Researcher: The target is the phage tail assembly chaperone-like domain-containing protein from Microvirgula aerodenitrificans: MFYGTCDDDADTDIPGVLGVLTAEEHASAEVAEMEARDAAAARVVRMQRDALIAATDYLLMPDYPIGAEGLAAVRAYRQALRDVPLQAGFPQAIDWPMSPIITE

The starting nanobody, numbered sequentially along its chain, is: QVQLQESGGGLVQPGGSLRLSCAASGDISSFAATGWYRQSPGKQRELVATILSDGRAYHVYSVKGRFTISRENAKNAWYLQMNSLKPEDTGVYYCHALYFLGRQSWGQGTQVTVSS

Co-folded model of the target and the binder:
Amino acid sequence: MFYGTCDDDADTDIPGVLGVLTAEEHASAEVAEMEARDAAAARVVRMQRDALIAATDYLLMPDYPIGAEGLAAVRAYRQALRDVPLQAGFPQAIDWPMSPIITE
Amino acid sequence: QVQLQESGGGLVQPGGSLRLSCAASGDISSFAATGWYRQSPGKQRELVATILSDGRAYHVYSVKGRFTISRENAKNAWYLQMNSLKPEDTGVYYCHALYFLGRQSWGQGTQVTVSS
Repeated sequence: MFYGTCDDDADTDIPGVLGVLTAEEHASAEVAEMEARDAAAARVVRMQRDALIAATDYLLMPDYPIGAEGLAAVRAYRQALRDVPLQAGFPQAIDWPMSPIITE
Repeated sequence: QVQLQESGGGLVQPGGSLRLSCAASGDISSFAATGWYRQSPGKQRELVATILSDGRAYHVYSVKGRFTISRENAKNAWYLQMNSLKPEDTGVYYCHALYFLGRQSWGQGTQVTVSS
């Protein structure tokens, strides 16, 4: 969050002198707050993604009977999860990949 | 199919408190993460708080110290305690669940209005 300092206070005609931010200072503060919210949301999305990846770890155990096609599907799903941060909606609107192990 | 229903929204004065509840129609042990999002007029829906199945809770900075998420697996529910409410908190609040299998579910939303 950016609070207004009166960068143009060398001039006597500025609104910032009265404790209110100029239009440019308001716009900068809004951008900074949006970036902070997005950073917090991104951290949460990565924690959620990591939990989903971890839930598939047992399928990769050497003696788990998943087969070659099943293994390929699980690896593709895990890769789609790793790619979640590349989605256009990241971090606020996520299209979560569907697990190849589907309950109807 | 688990369905989610919010309750507890309403009109409150600045500085007041509300407690939102999300009730799931079934067992929530299949949820990797449960949380709350909100949408203010003219803005995109944004994350407010989430709680993972292992109990770790996270709140976005703008609500930290004022809002608290909690989860009761035995009641198939999670909650958002909202204290010190500000007009900026006005919006539609949605409960959200992320399944371990990668699906997600949304509630229909409950209106929270903070106004004198």

Modeller: All structures and binding effects discussed here are computed predictions, not measurements.

Researcher: What does R103Y/Q104Y do in the nanobody's CDR3?

Modeller: This mutant is predicted to bind worse than the start. Two polar side chains become aromatic, but neither design has a reliable docked position, so contacts cannot explain the difference.

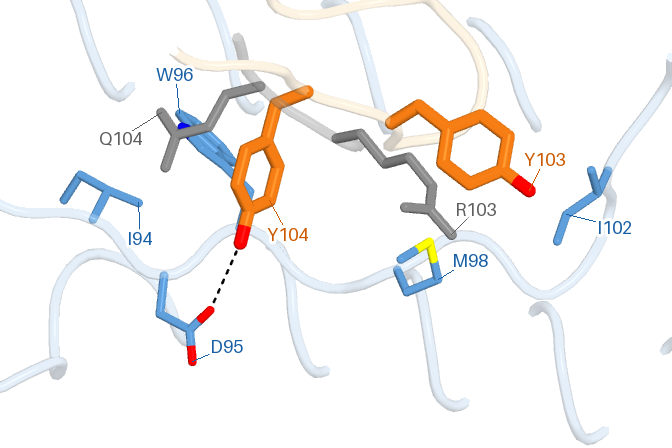
R103Y/Q104Y near target Ile94, Asp95, Trp96 and Met98, with old side chains gray, new ones orange and target residues blue. These views use one predicted model apiece and draw its polar contacts as dashes; the description keeps to bonds found in a majority of the models.

Researcher: And Y99F, in the same loop?

Modeller: Predicted affinity decreases. The replacement keeps the ring and removes its hydroxyl, but the placement is still too uncertain to say why that matters.

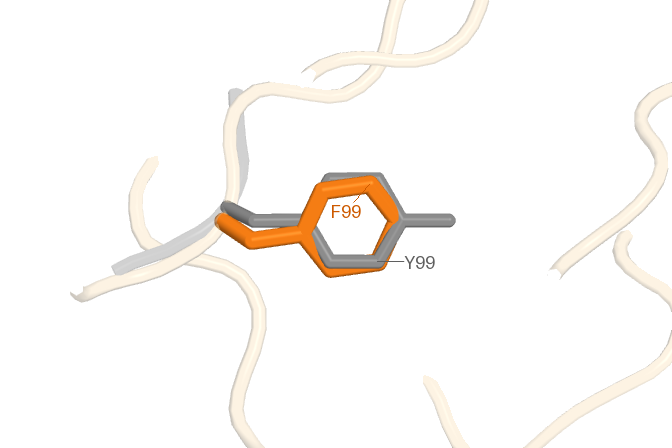
Y99F, with no target residue near enough to draw.

Researcher: What about Y58N in CDR2?

Modeller: The calculation shows essentially no change. With neither version settling on the target, this says little about what position 58 needs. The start remains the current lead.

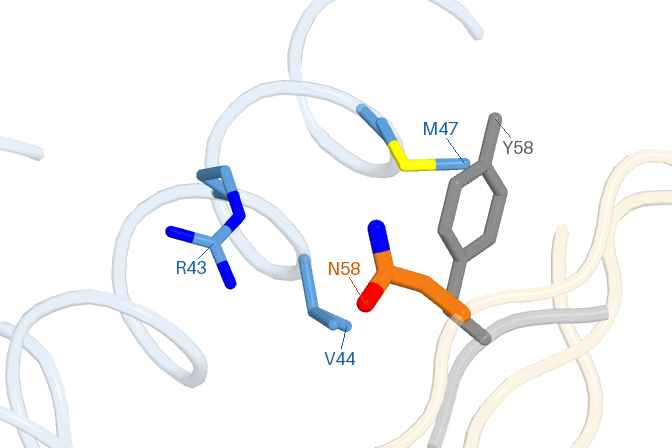
Y58N beside target Arg43, Val44 and Met47.

Researcher: How does Y99S fare?

Modeller: It is predicted to bind better and becomes the current lead. A credible binding orientation emerges, although binder Ser99 only grazes target Leu52. Since both tyrosine and phenylalanine leave the placement uncertain, removing a bulky ring may be what lets CDR3 settle.

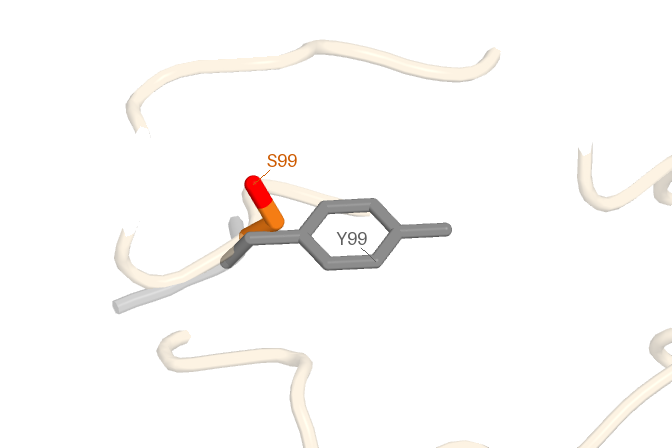
Y99S, with no target residue within drawing range.

Researcher: What happens with T50I in CDR2?

Modeller: The calculation favors it, and it joins Y99S in the current lead. Binder Thr50 rests against target Val44, while isoleucine reaches Gln48 as well. A larger, fully nonpolar side chain plausibly suits the valine better than one bearing a hydroxyl.

The surroundings adjust too. Binder Glu46, Leu52 and Tyr58 gain packing against target Arg37, Met47 and Ala40, respectively, while binder Ala33 eases off target Gln48 and binder Leu98 off target Leu52.

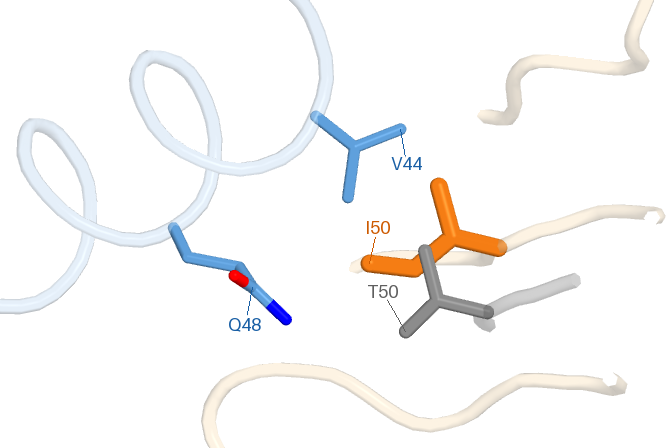
T50I with target Val44 and Gln48.

Researcher: What does G102D do in CDR3?

Modeller: Predicted affinity decreases sharply. Binder Gly102 lightly brushes target Trp96 and Pro97. With aspartate, the nanobody docks differently, and the new residue lies against target Ala39 and Ala40 and forms a salt bridge with Arg43. I infer that the original arrangement has little room for a side chain here, and that the new charge pair is poor compensation.

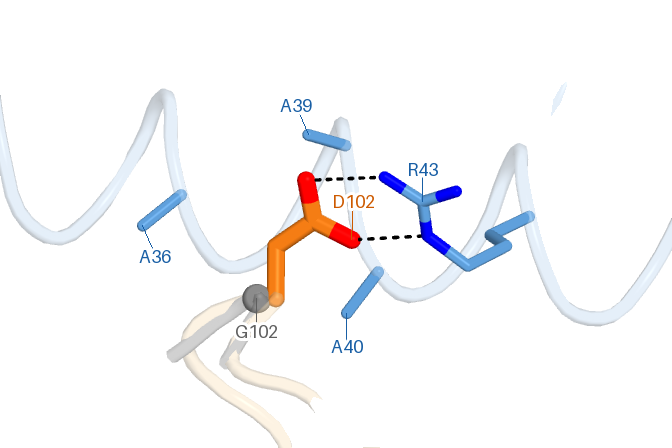
G102D near target Ala36, Ala39, Ala40 and Arg43, with the old binder superimposed on the new pose.

Researcher: And Y58S in CDR2?

Modeller: That mutant is predicted to bind much worse. Binder Tyr58 covers target Ala40, Arg43, Val44 and Met47, whereas serine offers a hydrogen bond to Arg43. Binder Ala33 and Val60 pick up packing, and Glu46 loses its contact with target Arg37. The ring's broad coverage seems valuable once the nanobody is seated, which it was not when Y58N made no difference.

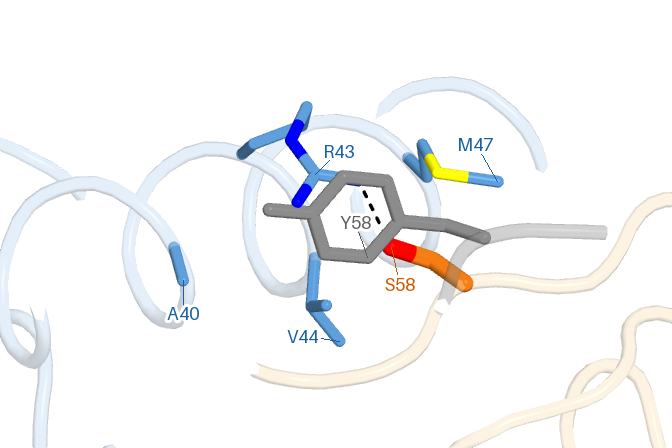
Y58S against target Ala40, Arg43, Val44 and Met47.

Researcher: What comes of L52G, also in CDR2?

Modeller: It is strongly disfavored by the calculation. Binder Leu52 sits against target Met47, and with glycine there is no longer a dependable binding orientation. Losing that hydrophobic contact is a likely cause, and a more flexible backbone may contribute.

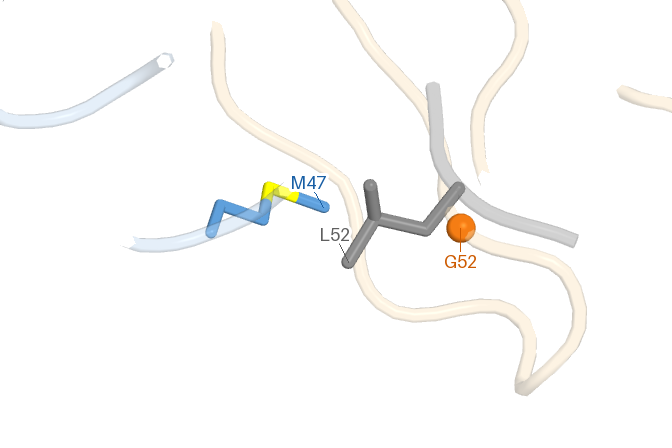
L52G next to target Met47.

Researcher: What about A33S/L52F, spanning CDR1 and CDR2?

Modeller: Predicted affinity increases greatly, and both replacements enter the current lead. Binder Ala33 only skims target Gln48, but serine hydrogen-bonds to it, a natural pairing of hydroxyl and amide. Binder Phe52 keeps the leucine's contact with target Met47 and extends to Gln48.

In the binder's framework, Glu46 gains a salt bridge with target Arg37, and Leu47 a backbone hydrogen bond to target Gln92. Binder Leu98 regains target Leu52, while binder Ile50, Tyr58 and Phe100 give up some packing. This mutant alone cannot tell us which replacement matters more.

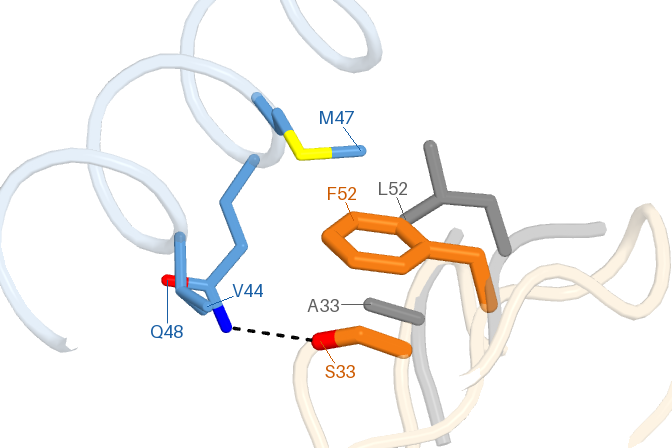
A33S/L52F with target Val44, Met47 and Gln48.

Researcher: How does Y58F/S99N compare?

Modeller: Predicted affinity is about the same, so the current lead stays. Binder Phe58 retains the tyrosine's packing on target Val44 and adds Met47, suggesting that the ring matters more than its hydroxyl. Binder Asn99, like serine, makes only glancing contact with target Leu52.

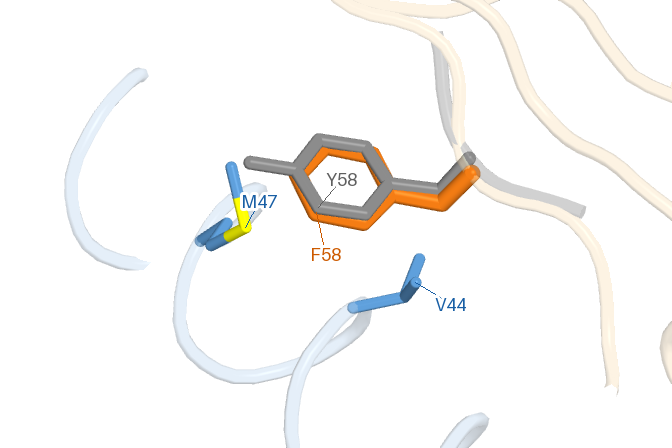
Y58F beside target Val44 and Met47.

Researcher: And T34S in CDR1?

Modeller: The calculation has no real preference. Neither threonine nor serine touches the target consistently. Binder Leu101 gains packing on target Ile102, but without an evident benefit.

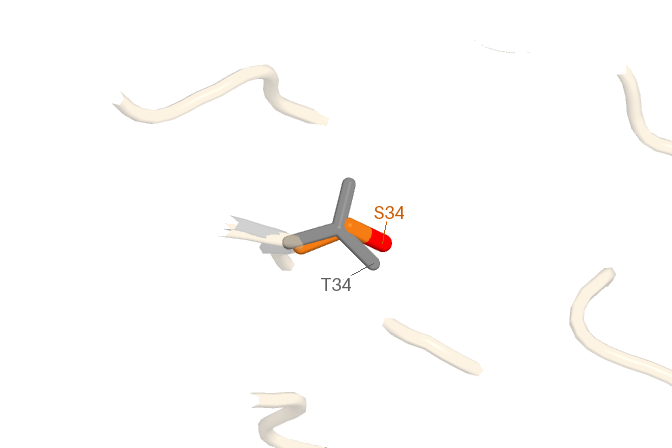
T34S, with no target residue close enough to show.

Researcher: What does the charge reversal R103E do in CDR3?

Modeller: It is predicted to bind about as well as the current lead. Binder Arg103 just brushes target Met98, and glutamate lies more fully against it. Neither forms a salt bridge with the target, which may explain why the sign of the charge matters so little.

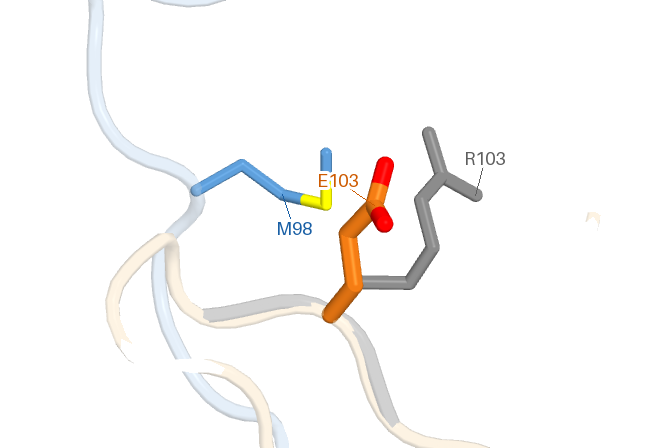
R103E alongside target Met98.

Researcher: What happens with L101I/G102N in that loop?

Modeller: The calculation disfavors it heavily. Binder Leu101 packs against target Ser99, and their backbones share a hydrogen bond. Isoleucine keeps the packing and reaches target Thr103, but loses the bond.

Binder Gly102 lies lightly against target Leu52, Tyr77, Trp96, Pro97 and Met98. Asparagine instead presses on Trp96 and hydrogen-bonds to the Pro97 backbone. Binder Leu47 also loses its bond to target Gln92, and binder Leu98 its packing on target Leu52. Given G102D, I suspect crowding at position 102, although the two replacements are not separated.

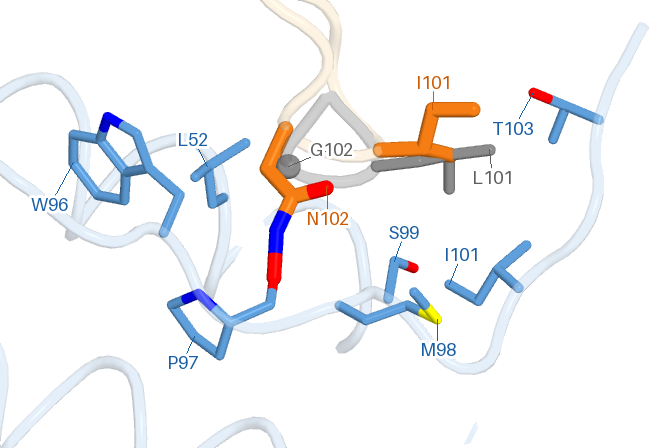
L101I/G102N among target Leu52, Trp96, Pro97, Met98, Ser99 and Thr103.

Researcher: What about R56T in CDR2?

Modeller: Predicted affinity hardly moves. Both side chains have only marginal contact with target Met47, so this position appears peripheral.

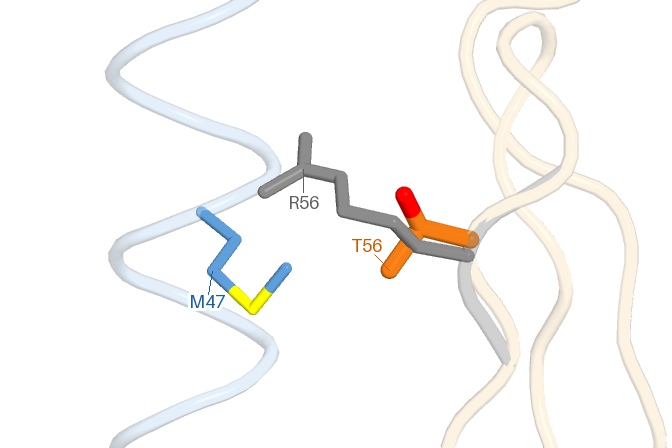
R56T near target Met47.

Researcher: How does L98N/Q104F fare in CDR3?

Modeller: This mutant is predicted to bind far worse and has no reliable docked position. In the current lead, binder Leu98 nestles against target Gln48, Leu52 and Trp96, while binder Gln104 lies on Trp96 and hydrogen-bonds to the backbone of target Ile94. Asparagine puts a polar group into a largely hydrophobic spot, and phenylalanine's side chain cannot make that hydrogen bond. Either could be responsible.

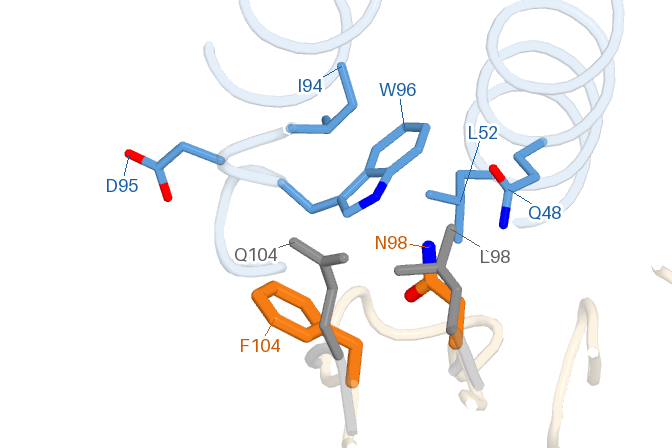
L98N/Q104F with target Gln48, Leu52, Ile94, Asp95 and Trp96.

Researcher: What if F52L restores the original CDR2 residue?

Modeller: Predicted affinity is roughly unchanged, and the current lead keeps Phe52. Leucine still rests on target Met47, though it loses Gln48, against which binder Ser33 now packs. Because this mutant retains A33S, it points to serine as the main source of the A33S/L52F gain.

The salt bridge to target Arg37, the hydrogen bond to target Gln92 and binder Leu98's contact with target Leu52 all disappear, while binder Leu47 and Tyr58 gain packing. Those lost contacts therefore seem replaceable.

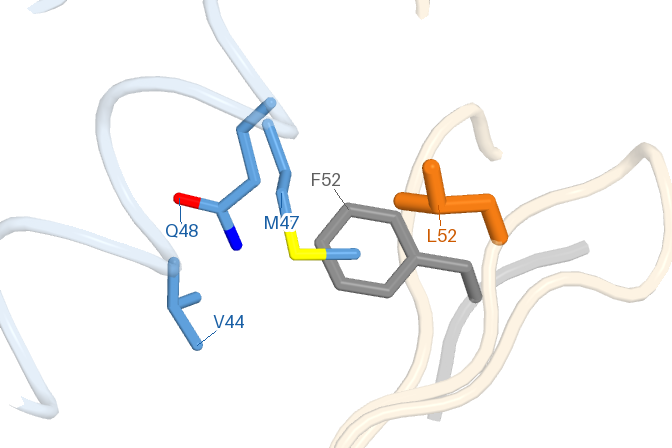
F52L beside target Val44, Met47 and Gln48.

Researcher: And F100Y/L101V in CDR3?

Modeller: The calculation puts it about level with the current lead. Binder Tyr100 rests on target Ala55 as phenylalanine does, and binder Val101 preserves both the packing and the backbone hydrogen bond with target Ser99. Valine branches near the backbone just as isoleucine does, so its tolerance here adds to the suspicion that asparagine is the problem in L101I/G102N.

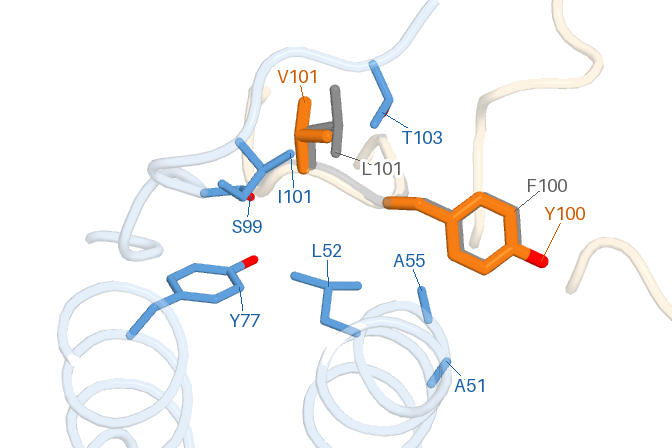
F100Y/L101V near target Ala51, Leu52, Ala55, Ser99 and Thr103.

Researcher: What does I50K do in CDR2?

Modeller: Predicted affinity drops steeply. Binder Ile50 sits on target Val44, and the lysine mutant has no trustworthy placement. Burying a charge against valine is probably costly, consistent with isoleucine being preferred over the more polar threonine.

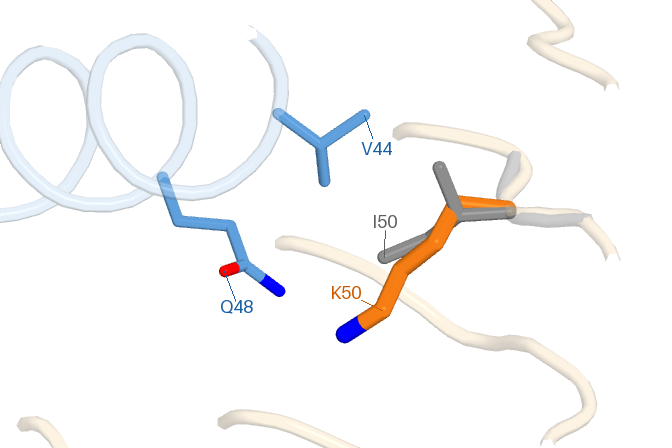
I50K near target Val44 and Gln48, with the mutant superimposed on the earlier design's pose.

Researcher: What about L98Y/R103Y in CDR3?

Modeller: The pair is strongly disfavored by the calculation, and the binding orientation becomes uncertain. Tyrosine may be too bulky for the space binder Leu98 fills among target Gln48, Leu52 and Trp96. Binder Arg103 only grazes target Met98 and tolerates glutamate, making position 98 the likelier cause. However, R103Y also appears in the disfavored R103Y/Q104Y, so it cannot be cleared.

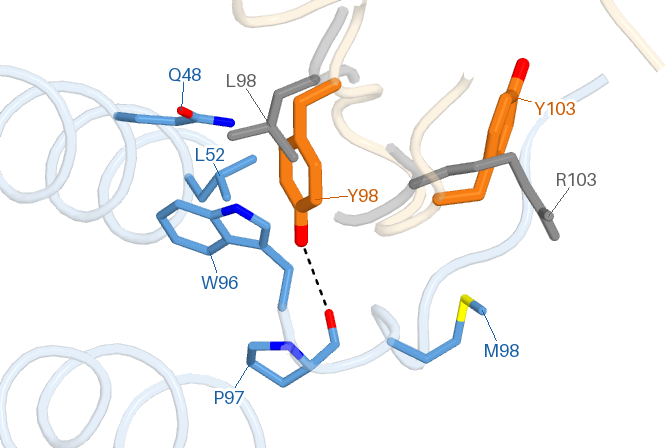
L98Y/R103Y with target Gln48, Leu52, Trp96, Pro97 and Met98.

Researcher: Which design is best overall?

Modeller: The one carrying A33S/T50I/L52F/Y99S, which is predicted to bind far better than the start and has a confidently modelled interface: QVQLQESGGGLVQPGGSLRLSCAASGDISSFASTGWYRQSPGKQRELVAIIFSDGRAYHVYSVKGRFTISRENAKNAWYLQMNSLKPEDTGVYYCHALSFLGRQSWGQGTQVTVSS

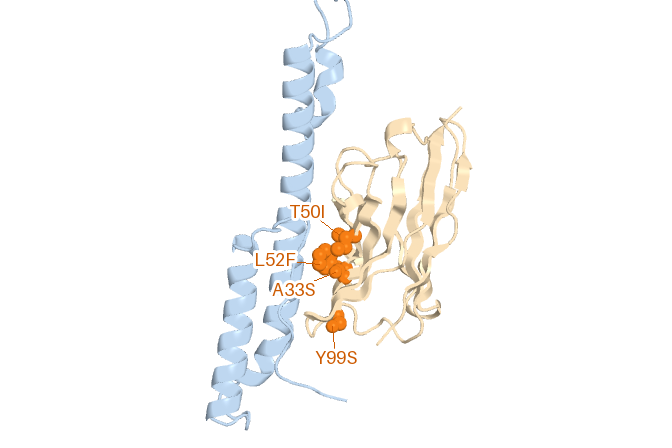
The final complex, with the target pale blue, the binder pale orange and side chains that differ from the start as orange spheres.

Researcher: What does this target want from a binder?

Modeller: Along the target helix bearing Val44, Met47 and Gln48, the predictions favor hydrophobic coverage with a well-placed polar partner. On the binder, that means isoleucine at 50, leucine or phenylalanine at 52, an aromatic ring at 58, and serine at 33 facing target Gln48. Framework residues Gln44, Glu46 and Leu47 extend the interface toward target Arg37 and Gln92.

In CDR3, the predictions favor a small polar residue at 99 and glycine at 102. An aromatic residue at 100 covers target Ala55, and leucine or valine at 101 pairs its backbone with target Ser99. Binder Leu98 and Gln104, both against target Trp96, look worth keeping, though neither is replaced on its own. Binder positions 34, 56 and 103 tolerate the single replacements tried.

The predictions argue against a charge at binder position 50, stripping the bulk from 52 or 58, a ring at 99, or a side chain at 102, even when the change brings a new hydrogen bond or salt bridge.